# Designing a minibinder against a DUF4325 protein

The target is a DUF4325 domain-containing protein from Bradyrhizobium.

Target sequence: MTTVIDIGRDFSRTPGGRLISDGPFSGQLFRDRTLAPALKDAVARGEKVTVVLDGPRGYLSSFLEEAFGGLVRFRVFDQKQLSGALEIVARDPFYEPYKRLALRYISEAKPSAIAAG

Starting binder sequence: SAEEMVDRELQRIIEKVREELPDVPKEEIEKHVAAYREKFIEFAEEAGDDPEKRKELALLIYLHKQIIILLLQ

Folding the sequences together gives this model.
Amino acid sequence: MTTVIDIGRDFSRTPGGRLISDGPFSGQLFRDRTLAPALKDAVARGEKVTVVLDGPRGYLSSFLEEAFGGLVRFRVFDQKQLSGALEIVARDPFYEPYKRLALRYISEAKPSAIAAG
Amino acid sequence: SAEEMVDRELQRIIEKVREELPDVPKEEIEKHVAAYREKFIEFAEEAGDDPEKRKELALLIYLHKQIIILLLQ
Repeated sequence: MTTVIDIGRDFSRTPGGRLISDGPFSGQLFRDRTLAPALKDAVARGEKVTVVLDGPRGYLSSFLEEAFGGLVRFRVFDQKQLSGALEIVARDPFYEPYKRLALRYISEAKPSAIAAG
Repeated sequence: SAEEMVDRELQRIIEKVREELPDVPKEEIEKHVAAYREKFIEFAEEAGDDPEKRKELALLIYLHKQIIILLLQ
């Protein structure tokens, strides 16, 4: 089965900045509380997670990089696993730029030597 | 008004992007900015007359300068 995460409905209509220490609804919080757990379950079952970007009033680039690039930087998943398990959806053209950046952050991310855990 | 607030912030974005990416034609920057305009006006109208929500949205709109810069590089 495909798990759907609708960020506006299931997380926040007002996503925040990069880290939990920066304020509410951060990219770190979304990754750690919602996105990574769902992806771990989906990979274990050979299933997919669909993330819907539509709904919120917008996203900061720091949110997108931490939530999506951080999956690779912290070695939660590699790009091949994410290609198979993660689908990012932007239905309204307003949200397409966020999808493009999220995918770019995933593709360009490098595992951090410090966060090798 | 909602439209006035949004247009003010979008002009600030255009000015900042032109400073940071002087080789990008102004028309290309304006095209990216114009794509956001209608939706930001909708969000500004949803915020109504609440000055705190209007201030938060204006900041969010202006911070999109970074997204536009990243996409144009």

All structures and binding effects described here are computed predictions, not measurements.

## The third helix and its hydrophobic contacts

The first mutant carries Ile67Leu, in the binder's third helix, where Ile67 rests against the target's Ser61, Tyr98 and Leu101. Relative to the starting design, our initial baseline, the change makes the predicted interaction much weaker. No reliable bound structure emerges, so there are no new contacts to inspect. Leucine is as large and hydrophobic as isoleucine but branches farther from the backbone, which suggests that shape matters here. Ile67 stays.

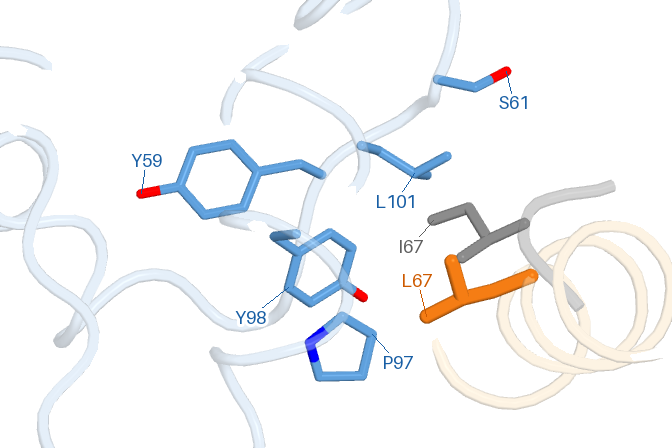
Ile67Leu beside target Ser61, Tyr98 and Leu101, with the old side chain in gray, the new one in orange and target residues in blue. Each close-up shows one of several predicted models, with close polar atoms joined by dashes; the text counts only contacts that most of the models share.

The next mutant combines Tyr36Asn, Lys39Ala and Leu71Val. In the second helix, Tyr36 lies against target Phe94 and Pro97, while Lys39 touches Phe94 and forms a salt bridge with target Asp92. In the third, Leu71 meets target Pro97, Arg100 and Leu101. This binder is expected to bind far less avidly than the baseline and is discarded. Its placement on the target is uncertain. All three side chains shrink, so lost packing is plausible, but no single change can be blamed.

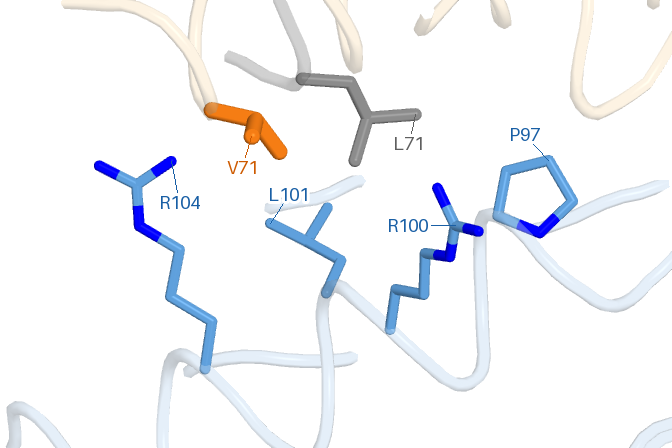
Leu71Val with target Pro97, Arg100, Leu101 and Arg104.

## The second helix around target Phe94

Phe40Arg replaces a second-helix ring that leans on target Phe94. The result is predicted to be a looser binder than the baseline, and Phe40 remains. The complex cannot be modelled with confidence, though a flexible, charged side chain is probably a poor substitute for one aromatic ring against another.

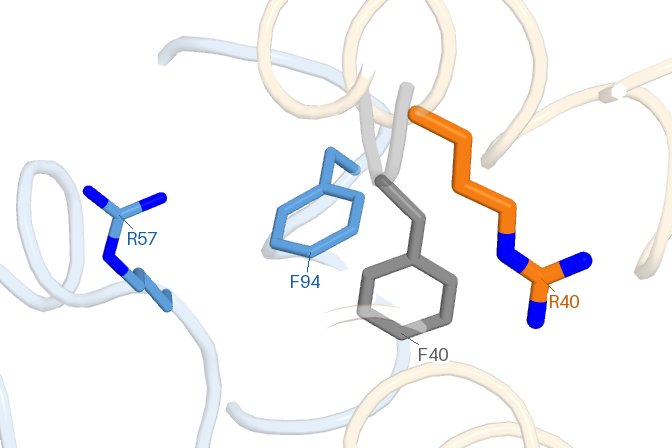
Phe40Arg near target Arg57 and Phe94.

Lys39Glu reverses the charge of the binder residue that pairs with target Asp92 and touches Phe94. Where this change is made, predicted affinity falls steeply, so lysine is retained. No dependable binding geometry is found. A likely explanation is that glutamate brings a negative charge close to Asp92, turning attraction into repulsion.

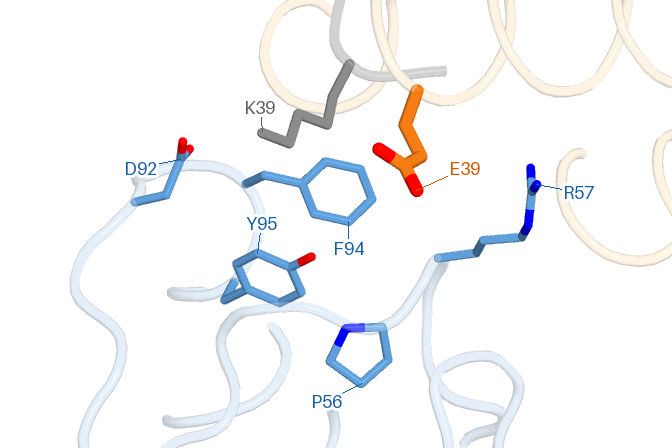
Lys39Glu among target Arg57, Asp92, Phe94 and Tyr95.

Lys39Thr and Phe40Met now alter both of these partners of target Phe94, together with Leu57Phe at a third-helix position that has no consistent target contact. With these changes, the modelled association seems to deteriorate sharply, and the baseline stands. Without a trustworthy complex, we can only suspect the loss of the lysine and the ring. An effect of the bulkier binder residue 57 cannot be excluded.

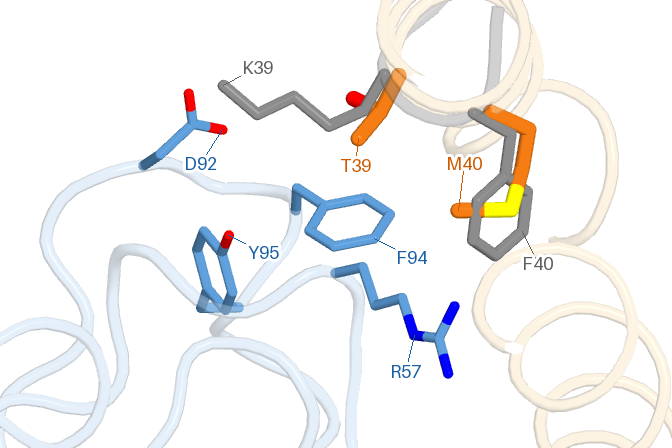
Lys39Thr and Phe40Met, superimposed on the baseline's bound position, with target Arg57, Asp92, Phe94 and Tyr95.

Phe40Leu exchanges the ring facing target Phe94 for a smaller hydrophobic group. Relative to the baseline, it makes the computed interaction weaker and is not adopted. Leu40 still touches Phe94, binder His64 now does too, and binder Glu46 gains a salt bridge to target Arg57. These contacts do not explain the decline, but since arginine also fares worse than phenylalanine, the site may prefer a broad, nonpolar ring.

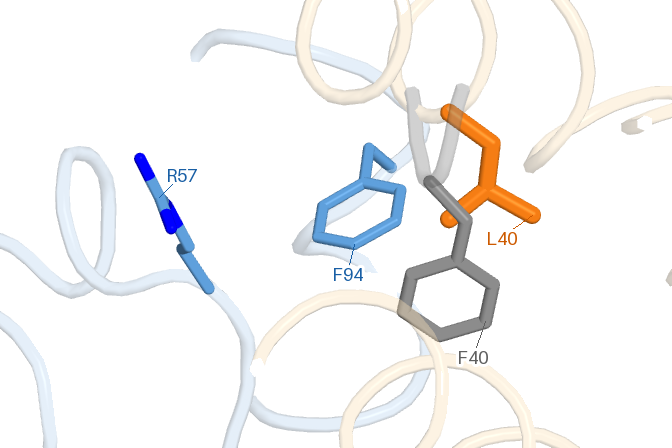
Phe40Leu beside target Arg57 and Phe94.

Tyr36Phe removes the hydroxyl from the binder ring lying against target Phe94 and Pro97. The binder with this change is predicted to bind far more avidly than the baseline, and it becomes the new baseline. Phe36 keeps both partners and also reaches target Tyr98. Elsewhere, binder Leu70 loses contact with target Leu101, and binder Lys39 loses its salt bridge to target Asp92, so that bridge appears dispensable. In this setting, the less polar ring may settle more easily into the hydrophobic patch.

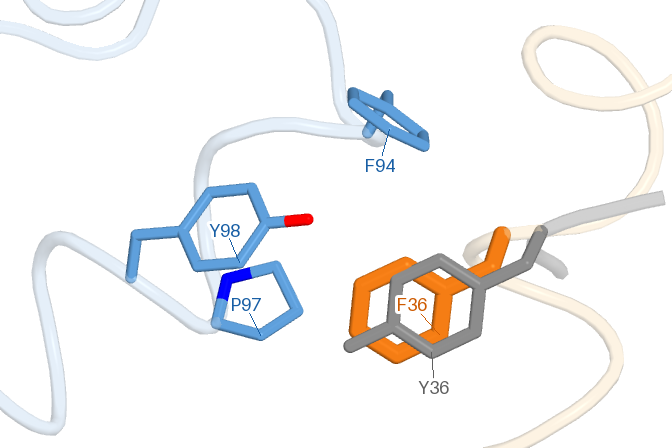
Tyr36Phe with target Phe94, Pro97 and Tyr98.

## Around target Ser61 and the Arg57 loop

Gln66Asn shortens a third-helix side chain that only grazes target Ser61. The resulting mutant is a tighter binder in the prediction, and Asn66 joins the baseline. Its own contact with Ser61 is still marginal, but binder Leu60 now meets the target's Leu60, and binder Leu70 regains target Leu101. The benefit may therefore be indirect, arising from how the helix sits.

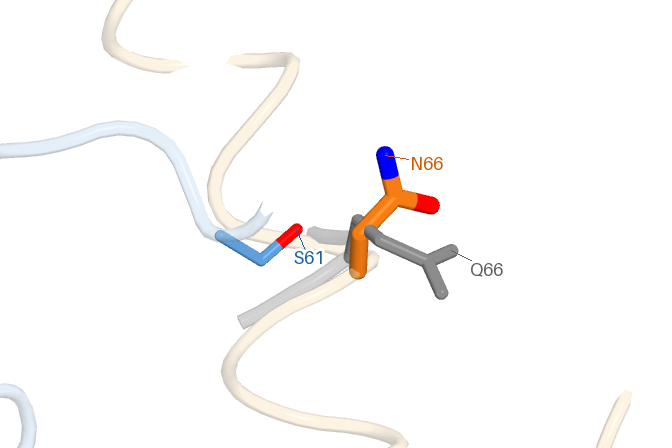
Gln66Asn next to target Ser61.

Phe43Gln puts an amide in place of a second-helix ring that contacts target Arg57 and Phe94. Here the computed affinity is roughly preserved, and the baseline keeps Phe43. Gln43 gives up Phe94 but stays against Arg57 and hydrogen-bonds to its backbone. Binder Lys39 gains a contact with target Asp92, while the two Leu60 residues separate. The new hydrogen bond plausibly compensates for the lost ring packing.

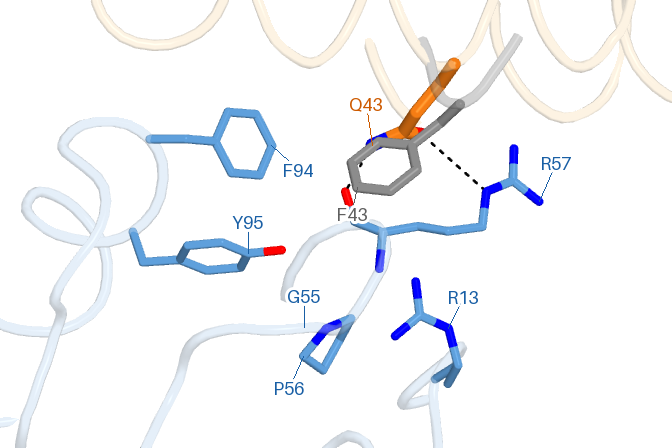
Phe43Gln among target Gly55, Pro56, Arg57 and Phe94.

Phe43Ala cuts the same side chain, between target Arg57 and Phe94, back to a methyl group. With alanine, the predicted association seems to deteriorate, and the change is dropped. Ala43 scarcely reaches Arg57, and the Leu60 pair again parts. Because glutamine also loses that pair, the likelier cause is that alanine offers neither substantial packing nor a side-chain hydrogen bond.

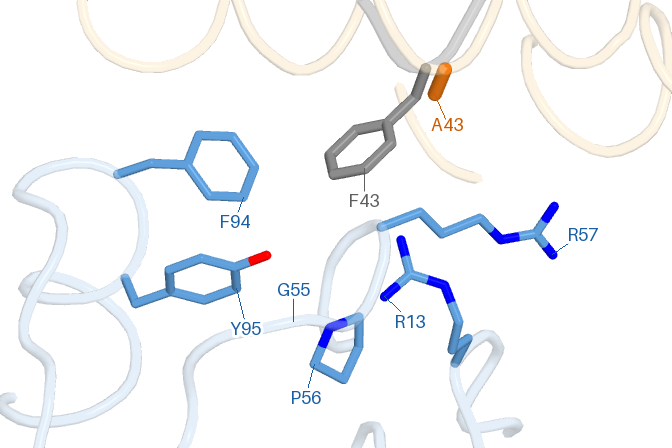
Phe43Ala among target Gly55, Pro56, Arg57 and Phe94.

## Along the target helix from Phe94 to Arg104

Ala35Val, His64Gln and Leu70Pro arrive together. Ala35, in the second helix, only brushes target Phe94. In the third helix, His64 lies against target Tyr98 and hydrogen-bonds to it, while Leu70 touches target Leu101 and makes a backbone hydrogen bond to Arg104. Relative to the baseline, the trio makes the predicted interaction stronger, and all three changes are carried forward.

Val35 now sits against target Phe94 and Pro97. Gln64 keeps both interactions with Tyr98 and adds a hydrogen bond to the backbone of target Tyr59. Pro70 retains leucine's contacts; proline usually disrupts helices, but may be tolerated this near the chain's end. Binder Ile67 also gains target Pro97, while the Leu60 pair loses contact. Added packing and the extra hydrogen bond could both help, but the credit cannot be divided.

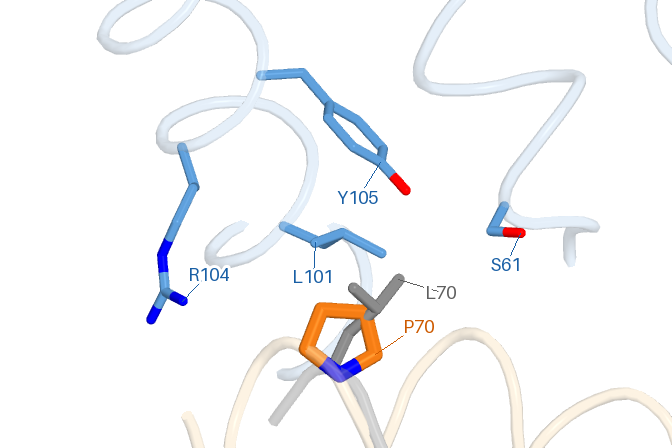
Leu70Pro with target Ser61, Leu101, Arg104 and Tyr105.

Leu71Gln introduces a polar group where the binder meets target Pro97, Arg100 and Leu101. This mutant is expected to bind about as avidly as the baseline, which keeps Leu71. Gln71 loses Leu101 but still touches Pro97, and it hydrogen-bonds to Arg100 and the Pro97 backbone. Polar contacts seem to replace hydrophobic ones at about equal value, perhaps because forming them means giving up hydrogen bonds to water.

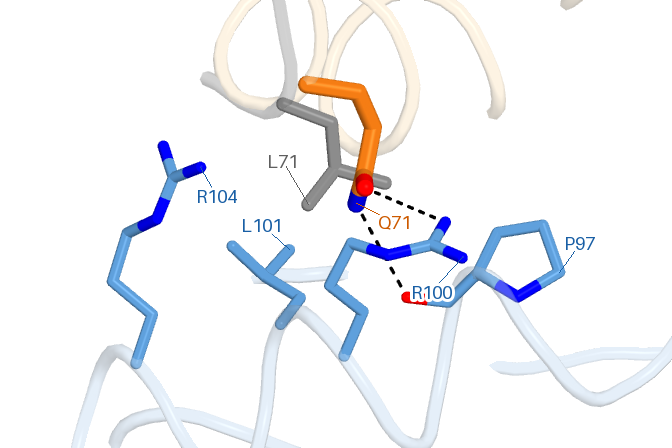
Leu71Gln beside target Pro97, Arg100, Leu101 and Arg104.

## The flanks of the interface

Leu63Asp places a negative charge on a third-helix residue that touches target Leu60. The result is modelled to be about as tight a binder as the baseline and is not taken up. Asp63 still contacts the same leucine. Burying a carboxylate is normally costly, so this position is probably partly exposed to solvent.

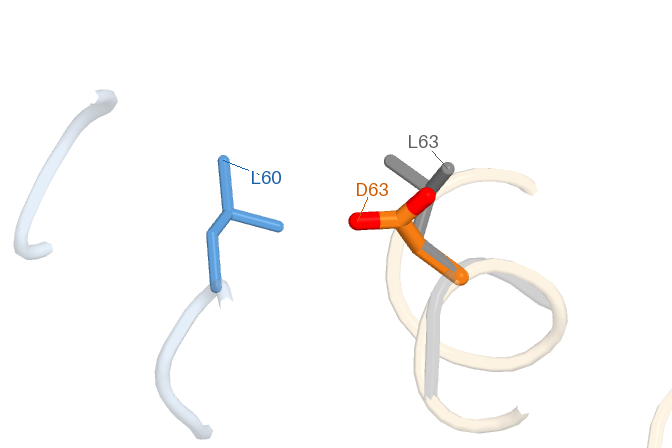
Leu63Asp next to target Leu60.

Another mutant joins Lys39Glu, Phe43Glu and Leu71Val. In the baseline, Lys39 touches target Phe94, Phe43 spans target Arg57 and Phe94, and Leu71 meets target Pro97, Arg100 and Leu101. Where these changes are made, predicted affinity drops a long way, and none is kept. No convincing bound arrangement is obtained. Lys39Glu was very damaging alone in the starting design and might suffice here, although the other two changes are not isolated.

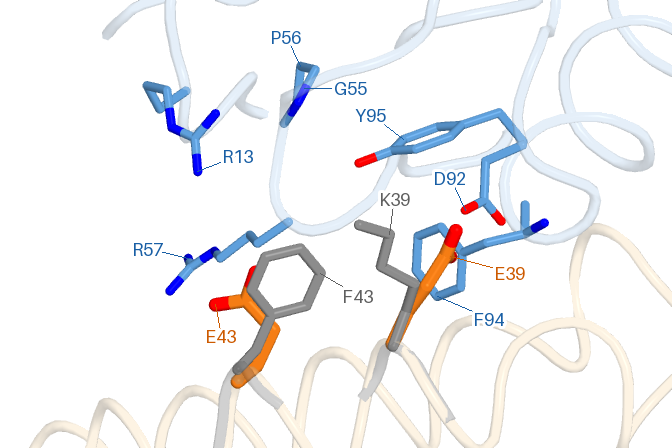
Phe43Glu and Lys39Glu, superimposed on the baseline's bound position, with target Arg13, Arg57, Asp92 and Phe94.

Gln73Asp alters the binder's C-terminal residue, which lies beyond the third helix and makes only glancing contact with target Arg104. With aspartate, the computed association seems to hold, and Gln73 stays. Asp73 hardly engages Arg104 either. An opposite charge presumably adds little unless it is held close enough to form a salt bridge.

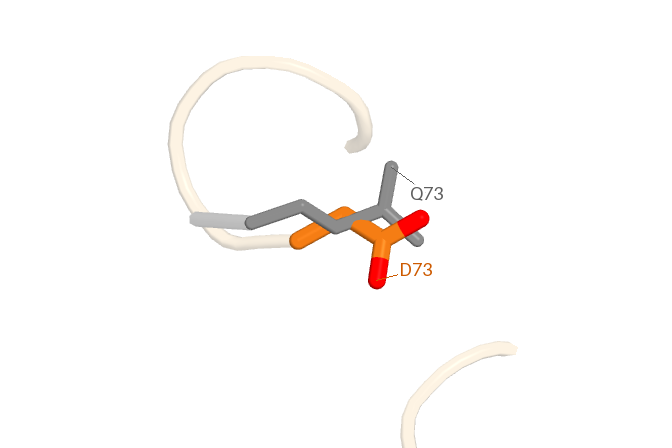
Gln73Asp, with no target residue near enough to be drawn.

## The patch around target Pro97 and Tyr98

Ile67Met puts an unbranched side chain where isoleucine contacts target Ser61, Pro97, Tyr98 and Leu101. Relative to the baseline, it makes the modelled interaction weaker, so isoleucine is kept. Met67 loses Ser61 and retains the other partners. Taken with the leucine mutant, this suggests that hydrophobicity alone is insufficient and that the site suits isoleucine's compact, beta-branched shape.

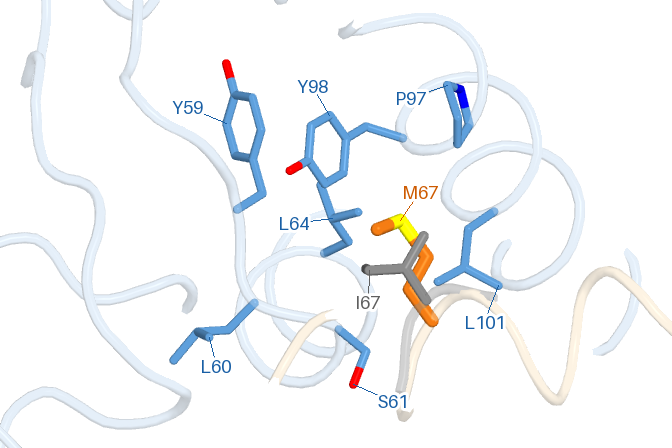
Ile67Met among target Ser61, Pro97, Tyr98 and Leu101.

Phe36Tyr restores the hydroxyl to the binder ring that rests on target Phe94, Pro97 and Tyr98. This binder is predicted to bind about as avidly as the baseline, which retains Phe36. Tyr36 now has the same partners, including Tyr98, which it did not contact in the starting design. The earlier large gain therefore seems to depend on context. The changes adopted since then may let either ring reach Tyr98, and that seating may matter more than the hydroxyl.

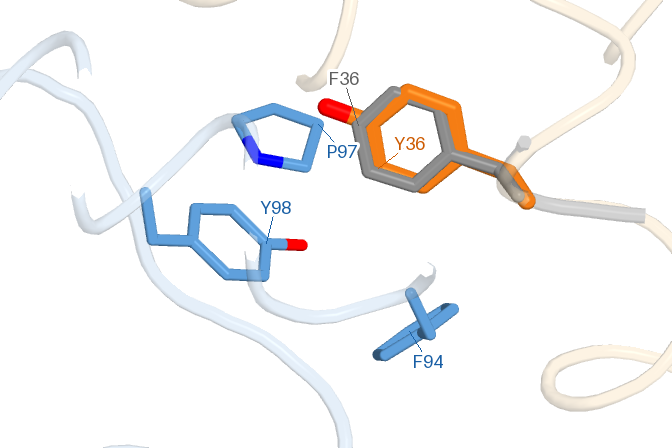
Phe36Tyr with target Phe94, Pro97 and Tyr98.

Leu71Trp sets a much larger side chain where leucine touches target Pro97, Arg100 and Leu101. The resulting binder is computed to be about as tight as the baseline, and Leu71 remains. Trp71 contacts Pro97 and Arg100 but not Leu101. Binder Ile67 also loses Leu101, and binder Val35 loses target Phe94. The broad ring may offset these losses, though the contacts alone do not explain the even result.

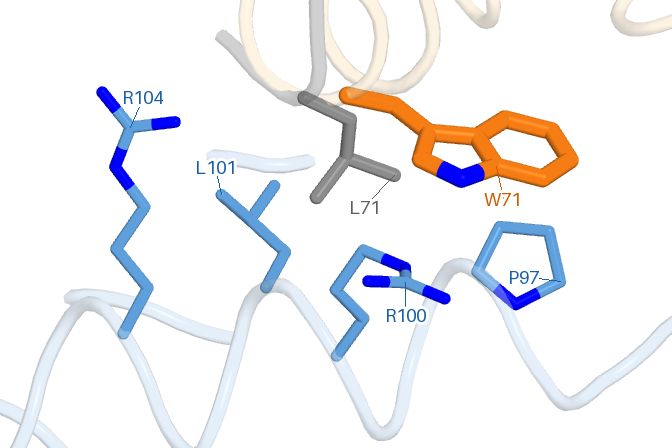
Leu71Trp beside target Pro97, Arg100, Leu101 and Arg104.

## The interface as a whole

The best design is the baseline carrying Ala35Val, Tyr36Phe, His64Gln, Gln66Asn and Leu70Pro. It is predicted to bind far better than the starting design, and its interface is modelled with confidence.

Final binder sequence: SAEEMVDRELQRIIEKVREELPDVPKEEIEKHVAVFREKFIEFAEEAGDDPEKRKELALLIYLQKNIIIPLLQ

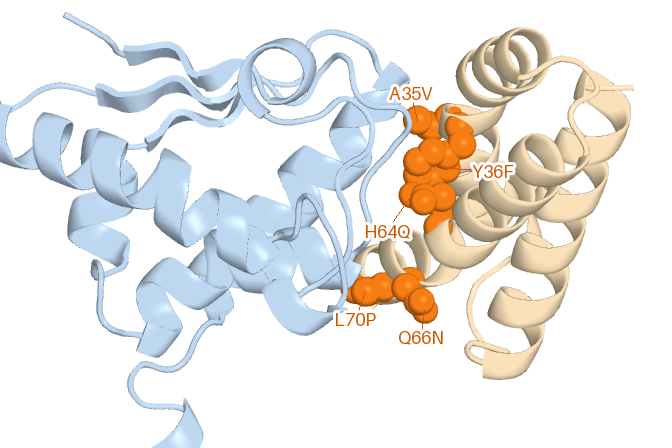
The whole final complex, with the target in pale blue, the binder in pale orange and the side chains that differ from the start as orange spheres.

The predictions favor a binder that covers the target's Phe94, Pro97, Tyr98 and Leu101 with well-fitted hydrophobic side chains. On the binder's second helix, that means phenylalanine at 40 and an aromatic ring at 36, where phenylalanine does well in both settings tried. Lysine is favored at 39, even without its salt bridge. Position 43 appears to need enough reach to engage target Arg57, as either phenylalanine or glutamine does. Binder Glu56 and Leu60 also contact that arginine, though neither is varied.

On the third helix, the predictions favor isoleucine at 67 and asparagine over glutamine at 66. Gln64, which hydrogen-bonds to target Tyr59 and Tyr98, is favored as a set with Val35 and Pro70. Binder positions 63, 71 and 73 look more permissive, accepting the polar, charged or bulky single changes tried at each without clear gain.

The changes to avoid, by these predictions, are a negative charge at binder position 39 near target Asp92, loss of the ring at 40, truncation to alanine at 43, and even seemingly conservative replacements of Ile67 with leucine or methionine.